# Nanobody variants against a polymerase nucleotidyl transferase domain-containing protein

Target sequence: MKVDLTSLMAELKEGLQTLYGDRLKGLYLFGSYARHEADEESDVDVLVVLDRVDNYSQEIDRTGQMVSVLSLEHGVTISRVFATEQRWLEDQTMFFLNVREEAVPV

Starting nanobody (VHH) sequence: EVQLVESGGGVVQPGGSLRLSCAASGFTLRKARLYWYRQAAGIERELIASIGTRGNIRYVDSVKGRFTISRDNSENTMYLQMNSLRAEDTGLYYCAALIIDEEIFQATIYWGQGTLVTVSS

The predicted pose of the binder on its target:
């Protein structure tokens, strides 16, 4: 079954905007779905850009049930990565260099 | 305190209809994503229908065309109209709500206790 990516991303963005408010600085799709290379087993990879990330595991916890329910509802695994706006713009590690090359704004 | 209370379950013959209700308290339905799940004996609970906060509705294929999910924000109640019921629809039906609390920065799912639907001749 094909993932309705437009609907999934809209619903995820709405949930994250409600949860984070002004702290949410960006939301990006990356990975195989952004490259148009996804198959049935591919994760939907998303980058959540926040004003600050003082405790990474806390951000995982805050979004965990939302991500779990949306993943089940749409029949995919959503994989999420959190970063500050500064890291998103400036980090020179291989992960962020690659993500910036392929990321699609949501 | 967040509470969800299902009602309307019962015994019906194949081809019959039931209307389930899910009364909510402690939050406003408009601000939550809402779900109906069902669980047959010996099987994991399965999602059957959802309403998003913007009113977008989804159904799994097995119930599409037979079940209708709706909500009444003025009564703070969600409904599931079940028509053309089949033996395989037998199970415990749960409503659930995903509530996002901006003050504690957490999204949490809440469950009702379930209402039993039995479809038998």
């Amino acid at each position: 079954m094909k993932v309705d990516l437009t609907s999934l991303m809209a619903e995820l963005k709405e949930g994250l905007q409600t949860l984070y408010g002004d702290r949410l600085k960006g939301l990006y799709l990356f990975g195989s779905y952004a490259r148009h290379e996804a198959d049935e087993e591919s994760d939907v990879d998303v980058l959540v850009v926040l004003d600050r990330v003082d405790n990474y595991s806390q951000e995982i916890d805050r979004t965990g049930q939302m991500v779990s329910v949306l993943s089940l509802e749409h029949g995919v695994t959503i994989s999420r990565v959190f970063a500050t706006e500064q890291r998103w713009l400036e980090d020179q590690t291989m992960f962020f260099l690659n993500v910036r090359e392929e990321a699609v704004p949501v | 305190e967040v509470q969800l209370v299902e009602s309307g379950g019962g015994v019906v013959q194949p081809g019959g209809s039931l209307r389930l209700s899910c009364a909510a308290s402690g939050f406003t339905l408009r601000k939550a994503r809402l779900y109906w799940y069902r669980q047959a004996a010996g099987i994991e609970r399965e999602l059957i229908a959802s309403i998003g906060t913007r009113g977008n509705i989804r159904y799994v294929d097995s119930v599409k065309g037979r079940f209708t999910i709706s909500r009444d924000n003025s009564e703070n109640t969600m409904y599931l109209q079940m028509n053309s019921l089949r033996a395989e629809d037998t199970g415990l039906y749960y409503c659930a709500a995903l509530i996002i609390d901006e003050e504690i920065f957490q999204a949490t799912i809440y469950w009702g206790q379930g209402t039993l639907v039995t479809v038998s001749s």

The site on this nucleotidyl transferase domain-containing protein is largely helical. The binder's CDR1 and CDR2 loops face an acidic patch formed by target Glu11, Glu14 and Glu73, while CDR3 lies against target Gly15, Thr18, Leu19, Arg62, Gln65 and Met66. All mutations are in the binder, and numbering is sequential along each chain rather than by an antibody scheme.

Structures and binding outcomes alike are computed, not measured. Each trial is compared with the template, the best design up to that point.

## 1. p.Ala107Gln

Ala107 in CDR3 shares a main-chain hydrogen bond with target Arg62 and rests against target Met66. The prediction flags p.Ala107Gln as probably looser than the template. No reliable pose emerges, but glutamine may be too large where the two backbones run so close.

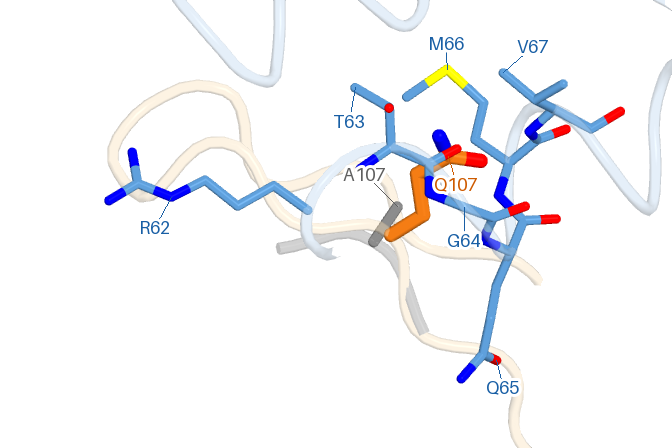
The p.Ala107Gln variant is overlaid on the template pose near target Arg62 and Met66, with the old side chain gray, the new one orange and target residues blue. Throughout, dashed lines are the polar contacts of just the one model drawn; the text follows the consensus of the predictions, so the two can differ.

## 2. p.Glu102Val

Glu102 in CDR3 only grazes target Thr18. According to the prediction, the p.Glu102Val variant binds worse than the template. Its placement is uncertain, and so marginal an original contact does not explain the loss.

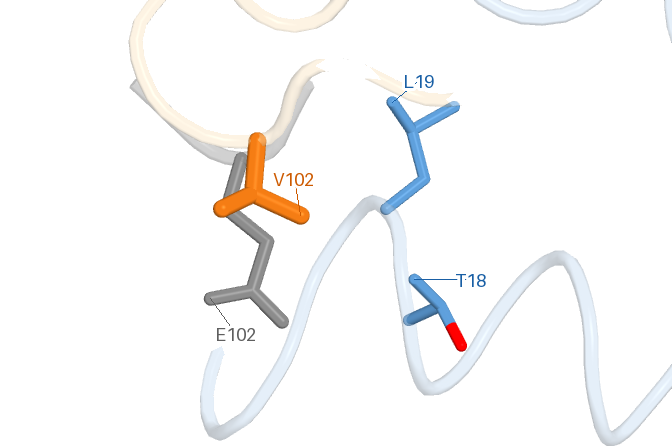
The p.Glu102Val mutation is shown beside target Thr18 and Leu19.

## 3. p.Phe105Trp and p.Thr108Asn

In CDR3, Phe105 lies against target Arg62 and hydrogen-bonds to it through the backbone, while Thr108 brushes target Gln65. For the binder carrying both mutations, predicted association is strongly favored over the template, and both are carried forward.

Trp105 keeps the Arg62 contacts and also reaches target Leu19, Tyr20 and Arg23; Asn108 remains peripheral. Nearby, binder Gln106 gains a hydrogen bond to the backbone of target Asp61, and binder Ile109 settles against target Gln65. The broader indole ring may help seat the loop, although neither mutation is tested alone.

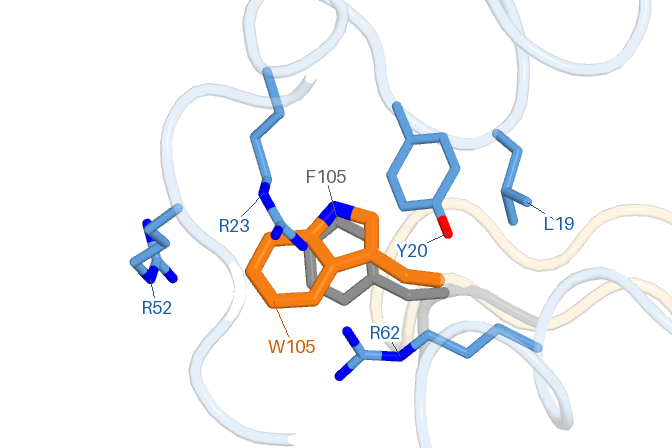
The p.Phe105Trp mutation is shown with target Leu19, Tyr20, Arg23 and Arg62.

## 4. p.Leu98Val and p.Ile109Arg

Leu98 in CDR3 contacts target Gln65 and Met66. Ile109, in the same loop, meets Gln65 through packing and a backbone hydrogen bond. As a variant of the template, the double mutant is predicted to be a much weaker binder. It cannot be placed confidently. The shorter valine could leave a gap, or the long, charged arginine could disturb the packing.

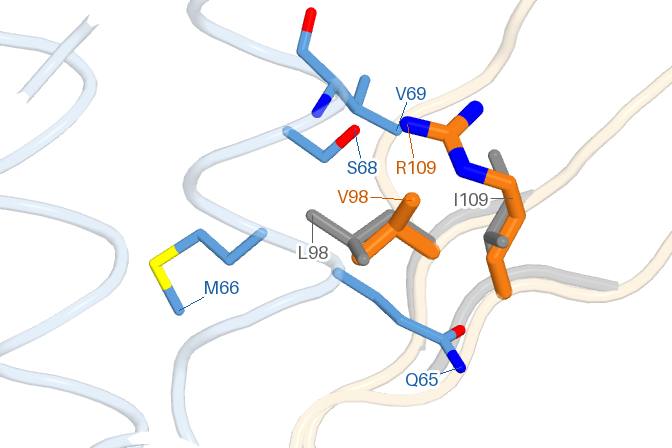
The p.Leu98Val and p.Ile109Arg mutations are overlaid on the template pose near target Gln65, Met66, Ser68 and Val69.

## 5. p.Tyr35Phe and p.Thr53Tyr

Tyr35 in CDR1 sits against target Val69 and Glu73, hydrogen-bonding to the latter. Thr53 in CDR2 hydrogen-bonds to target Glu14. Carrying both mutations, the binder forms a modelled interaction far weaker than the template's, with no dependable pose. Phenylalanine lacks the hydroxyl that can donate to a carboxylate, and tyrosine at 53 holds its hydroxyl on a much bulkier side chain. Either change could be responsible.

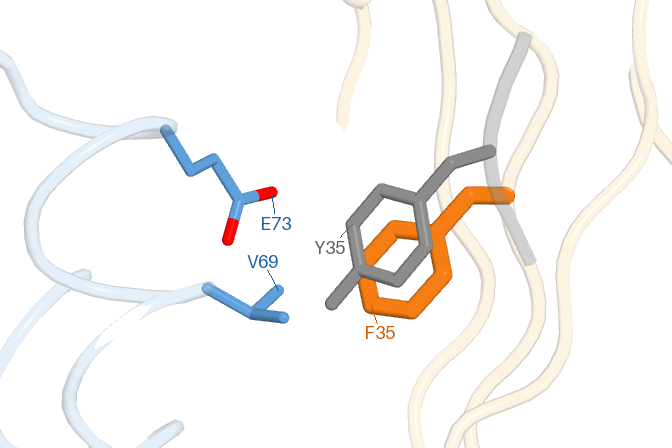
The p.Tyr35Phe mutation is shown beside target Val69 and Glu73.

## 6. p.Ser50Lys and p.Gln106Ser

Ser50 in CDR2 hydrogen-bonds to target Glu73. Gln106 in CDR3 bonds to the backbone of target Asp61 and leans on target Arg62. The variant is expected to bind much worse than the template.

Lys50 forms salt bridges with target Glu11 and Glu73, but binder Arg33 loses both of those partnerships, turning to target Glu14 and the Glu11 backbone. Binder Tyr35 loses its hydrogen bond, and Ser106 merely skims target Leu19. Lysine appears to displace an existing network, though the lost Gln106 contacts may also matter.

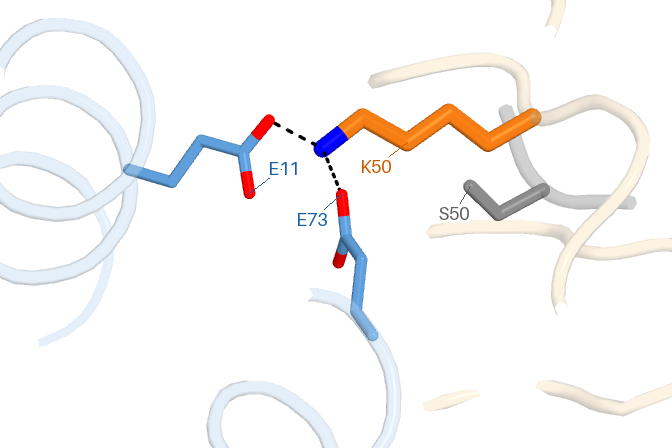
The p.Ser50Lys mutation is shown with target Glu11 and Glu73.

## 7. p.Ile100Thr

Ile100 in CDR3 nestles among target Gly15, Thr18, Leu19 and Met66. The calculation flags p.Ile100Thr as probably far looser than the template. Thr100 retains only Thr18 and Leu19, and binder Ile109 stops packing against target Gln65, although binder Ile104 gains a backbone hydrogen bond to target Arg62. A smaller, polar side chain probably fills this largely nonpolar surface poorly.

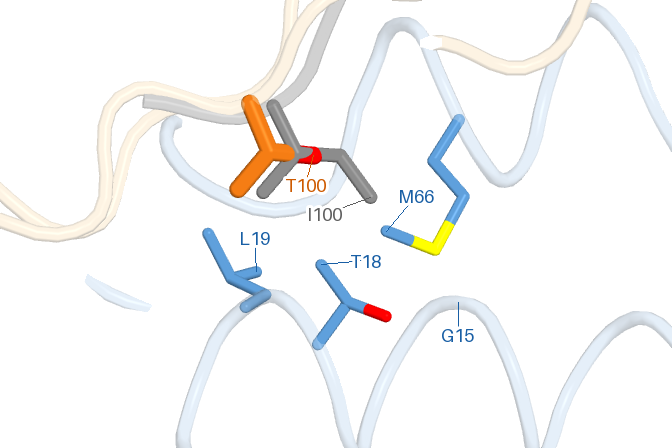
The p.Ile100Thr mutation is shown among target Gly15, Thr18, Leu19 and Met66.

## 8. p.Ile109Leu

Ile109 rests on target Gln65 and hydrogen-bonds to it through the main chain. According to the prediction, the p.Ile109Leu variant binds better than the template, and it becomes the new template. Leu109 makes the same contacts, so these do not explain the gain. Moving the side-chain branch farther from the backbone may ease the fit.

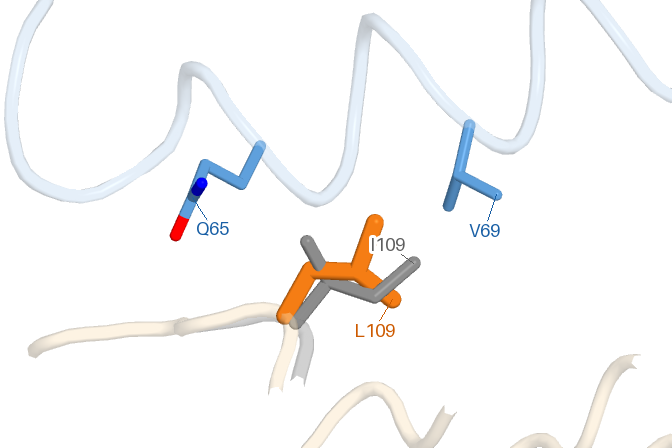
The p.Ile109Leu mutation is shown beside target Gln65 and Val69.

## 9. p.Arg54Leu and p.Ala107Gly

Arg54 in CDR2 forms a salt bridge with target Glu14, while Ala107 in CDR3 meets the backbone of target Arg62 and touches target Met66. For the binder carrying both mutations, computed association is strongly disfavored relative to the template. The pose is unresolved. Leucine cannot pair with a carboxylate, and glycine may make CDR3 too flexible, but the two effects cannot be separated.

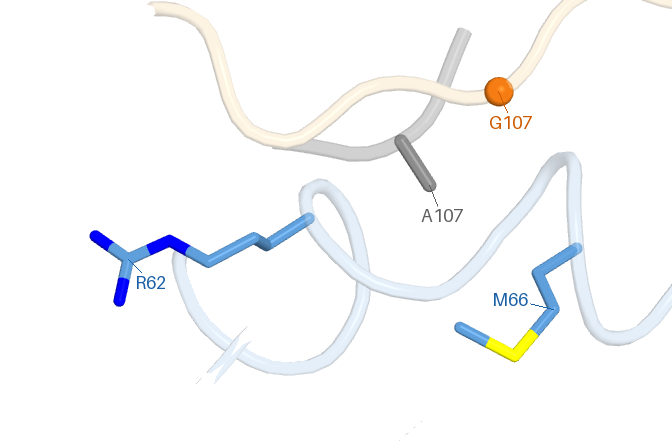
The p.Ala107Gly mutation is shown with target Arg62 and Met66.

## 10. p.Ser50Arg

Ser50 both touches and hydrogen-bonds to target Glu73. As a variant of the template, p.Ser50Arg is a much weaker predicted binder. Arg50 pairs with target Glu11, while binder Arg33 again shifts toward target Glu14, giving up its salt bridges to Glu11 and Glu73 and its contact with target Leu70. Together with trial 6, this suggests that a long cation at position 50 competes with Arg33, even though the patch is acidic.

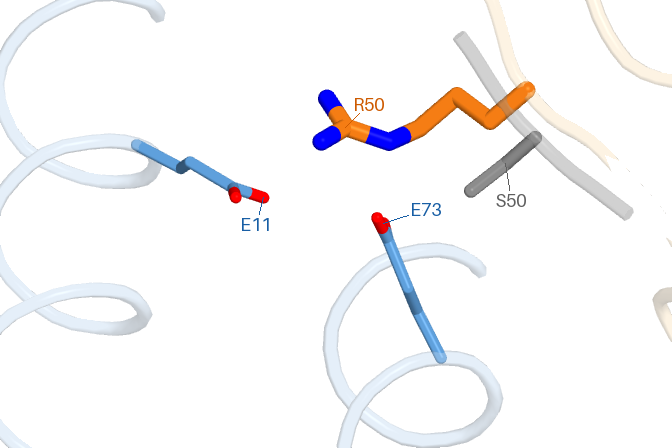
The p.Ser50Arg mutation is shown beside target Glu11 and Glu73.

## 11. p.Arg54Lys

Arg54 is paired with target Glu14. Carrying p.Arg54Lys, the binder forms a modelled interaction that roughly matches that of the template, which is retained. Lys54 scarcely reaches Glu14, suggesting that this salt bridge is dispensable, at least while a positive charge remains nearby.

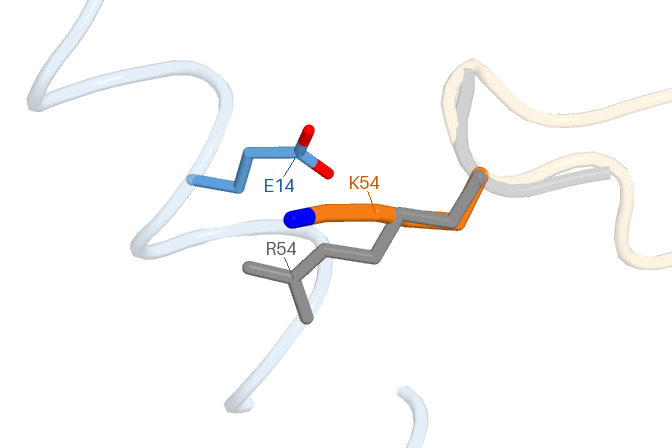
The p.Arg54Lys mutation is shown with target Glu14.

## 12. p.Arg58Thr

Arg58 in CDR2 forms salt bridges with target Glu11 and Glu73. The p.Arg58Thr variant is expected to bind far worse than the template. Thr58 touches Glu73 but offers no charge. Binder Tyr35 also loses its hold on Glu73, and binder Arg54 its bridge to target Glu14. Arginine here probably both complements the acidic patch and steadies neighboring contacts.

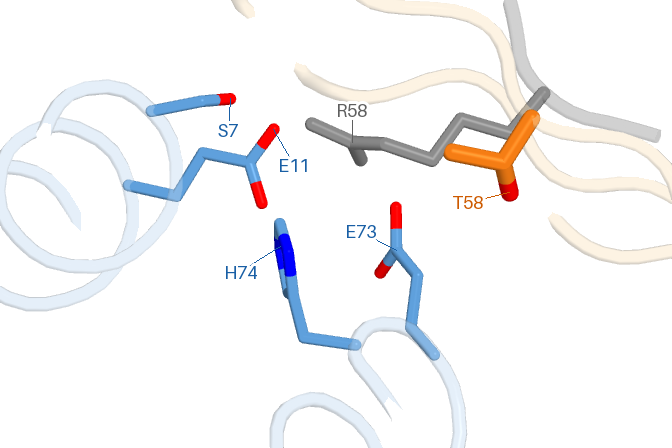
The p.Arg58Thr mutation is shown among target Ser7, Glu11, Glu73 and His74.

## 13. p.Ser50Asp and p.Trp105Leu

Ser50 hydrogen-bonds to target Glu73, and Trp105 spans target Leu19, Tyr20, Arg23 and Arg62. The prediction flags this pair of mutations as probably much looser than the template, and yields no trustworthy pose. Aspartate may be repelled by the target's glutamates, and leucine covers less surface than tryptophan; their individual contributions are unknown.

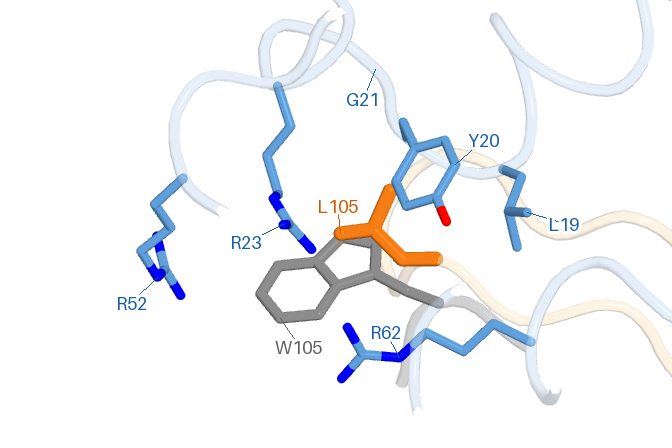
The p.Trp105Leu mutation is overlaid on the template pose near target Leu19, Tyr20, Arg23 and Arg62.

## 14. p.Trp105Gln

Besides covering target Leu19, Tyr20, Arg23 and Arg62, Trp105 makes a backbone hydrogen bond to Arg62. According to the prediction, the p.Trp105Gln variant binds better than the template, and the mutation is carried forward.

Gln105 keeps the Arg62 contacts and hydrogen-bonds to target Arg23, while binder Ile104 adds a backbone bond to Arg62. Binder Ile100 and Ala107 no longer pack against target Met66, nor binder Tyr37 against target Leu72. An amide can accept a hydrogen bond from arginine, and this polar pairing plausibly helps outweigh the lost packing.

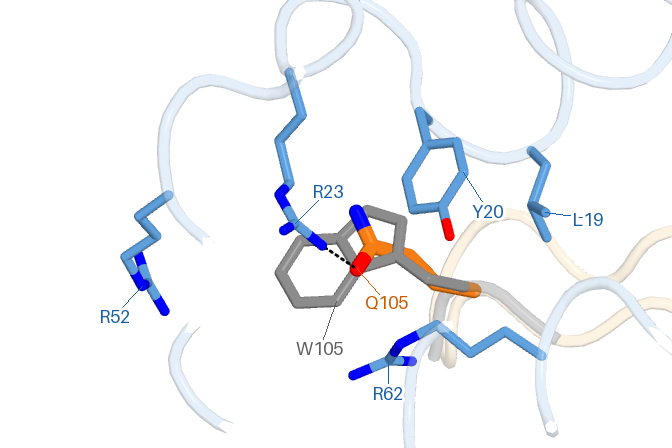
The p.Trp105Gln mutation is shown with target Leu19, Tyr20, Arg23 and Arg62.

## 15. p.Ala107Gln

In the current template, Ala107 makes only its main-chain hydrogen bond with target Arg62. For the binder carrying p.Ala107Gln, predicted association is strongly disfavored relative to the template. As in trial 1, the pose is uncertain. With no packing on target Met66 left to lose, limited room is the likelier explanation.

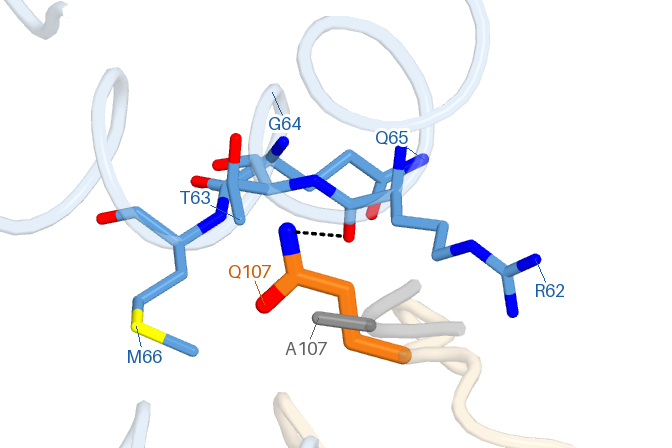
The p.Ala107Gln mutation is shown along target Arg62 to Met66.

## 16. p.Ser50Thr

Ser50 lies against target Glu73 and hydrogen-bonds to it. As a variant of the template, p.Ser50Thr is predicted to be about equally effective, and it is not adopted. Thr50 keeps the packing without the hydrogen bond, while binder Arg33 gains packing on target Glu11 and binder Tyr37 on target Leu72. Small size and neutrality may matter more here than the bond itself.

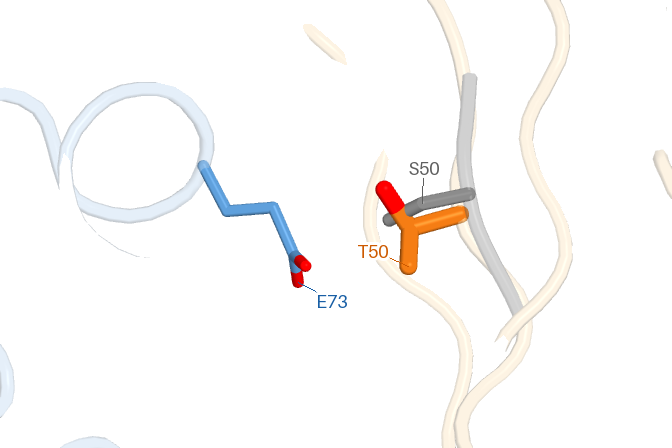
The p.Ser50Thr mutation is shown beside target Glu73.

## Overall design and interface preferences

The best design of the series is that of trial 14. It differs from the start by p.Phe105Gln, p.Thr108Asn and p.Ile109Leu, has a confidently modelled interface, and is predicted to bind far better.

Final sequence: EVQLVESGGGVVQPGGSLRLSCAASGFTLRKARLYWYRQAAGIERELIASIGTRGNIRYVDSVKGRFTISRDNSENTMYLQMNSLRAEDTGLYYCAALIIDEEIQQANLYWGQGTLVTVSS

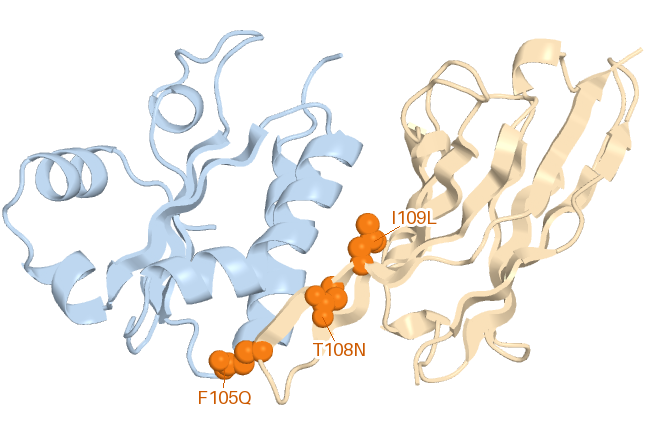
The whole final complex is shown with the target pale blue, the binder pale orange and side chains that differ from the start as orange spheres.

At target Glu11 and Glu73, the predictions favor binder arginines at 33 and 58, with a small, neutral serine or threonine at 50. Binder Tyr35, Thr53 and Asn56 supply hydrogen bonds to the acidic patch, though none is tested alone, and position 54 accepts arginine or lysine.

In CDR3, they favor hydrophobic Ile100 against target Gly15, Thr18 and Leu19, glutamine at 105 facing target Arg23, compact alanine at 107 beside target Arg62, and leucine at 109 on target Gln65. Binder Leu98 and Glu102 are best retained, although their roles are less clear.

The predictions disfavor a long cation at 50, threonine at 58 or 100, and glutamine's bulk at 107. Above all, they favor preserving the existing salt bridges to target Glu11 and Glu73 over adding a charge that displaces them.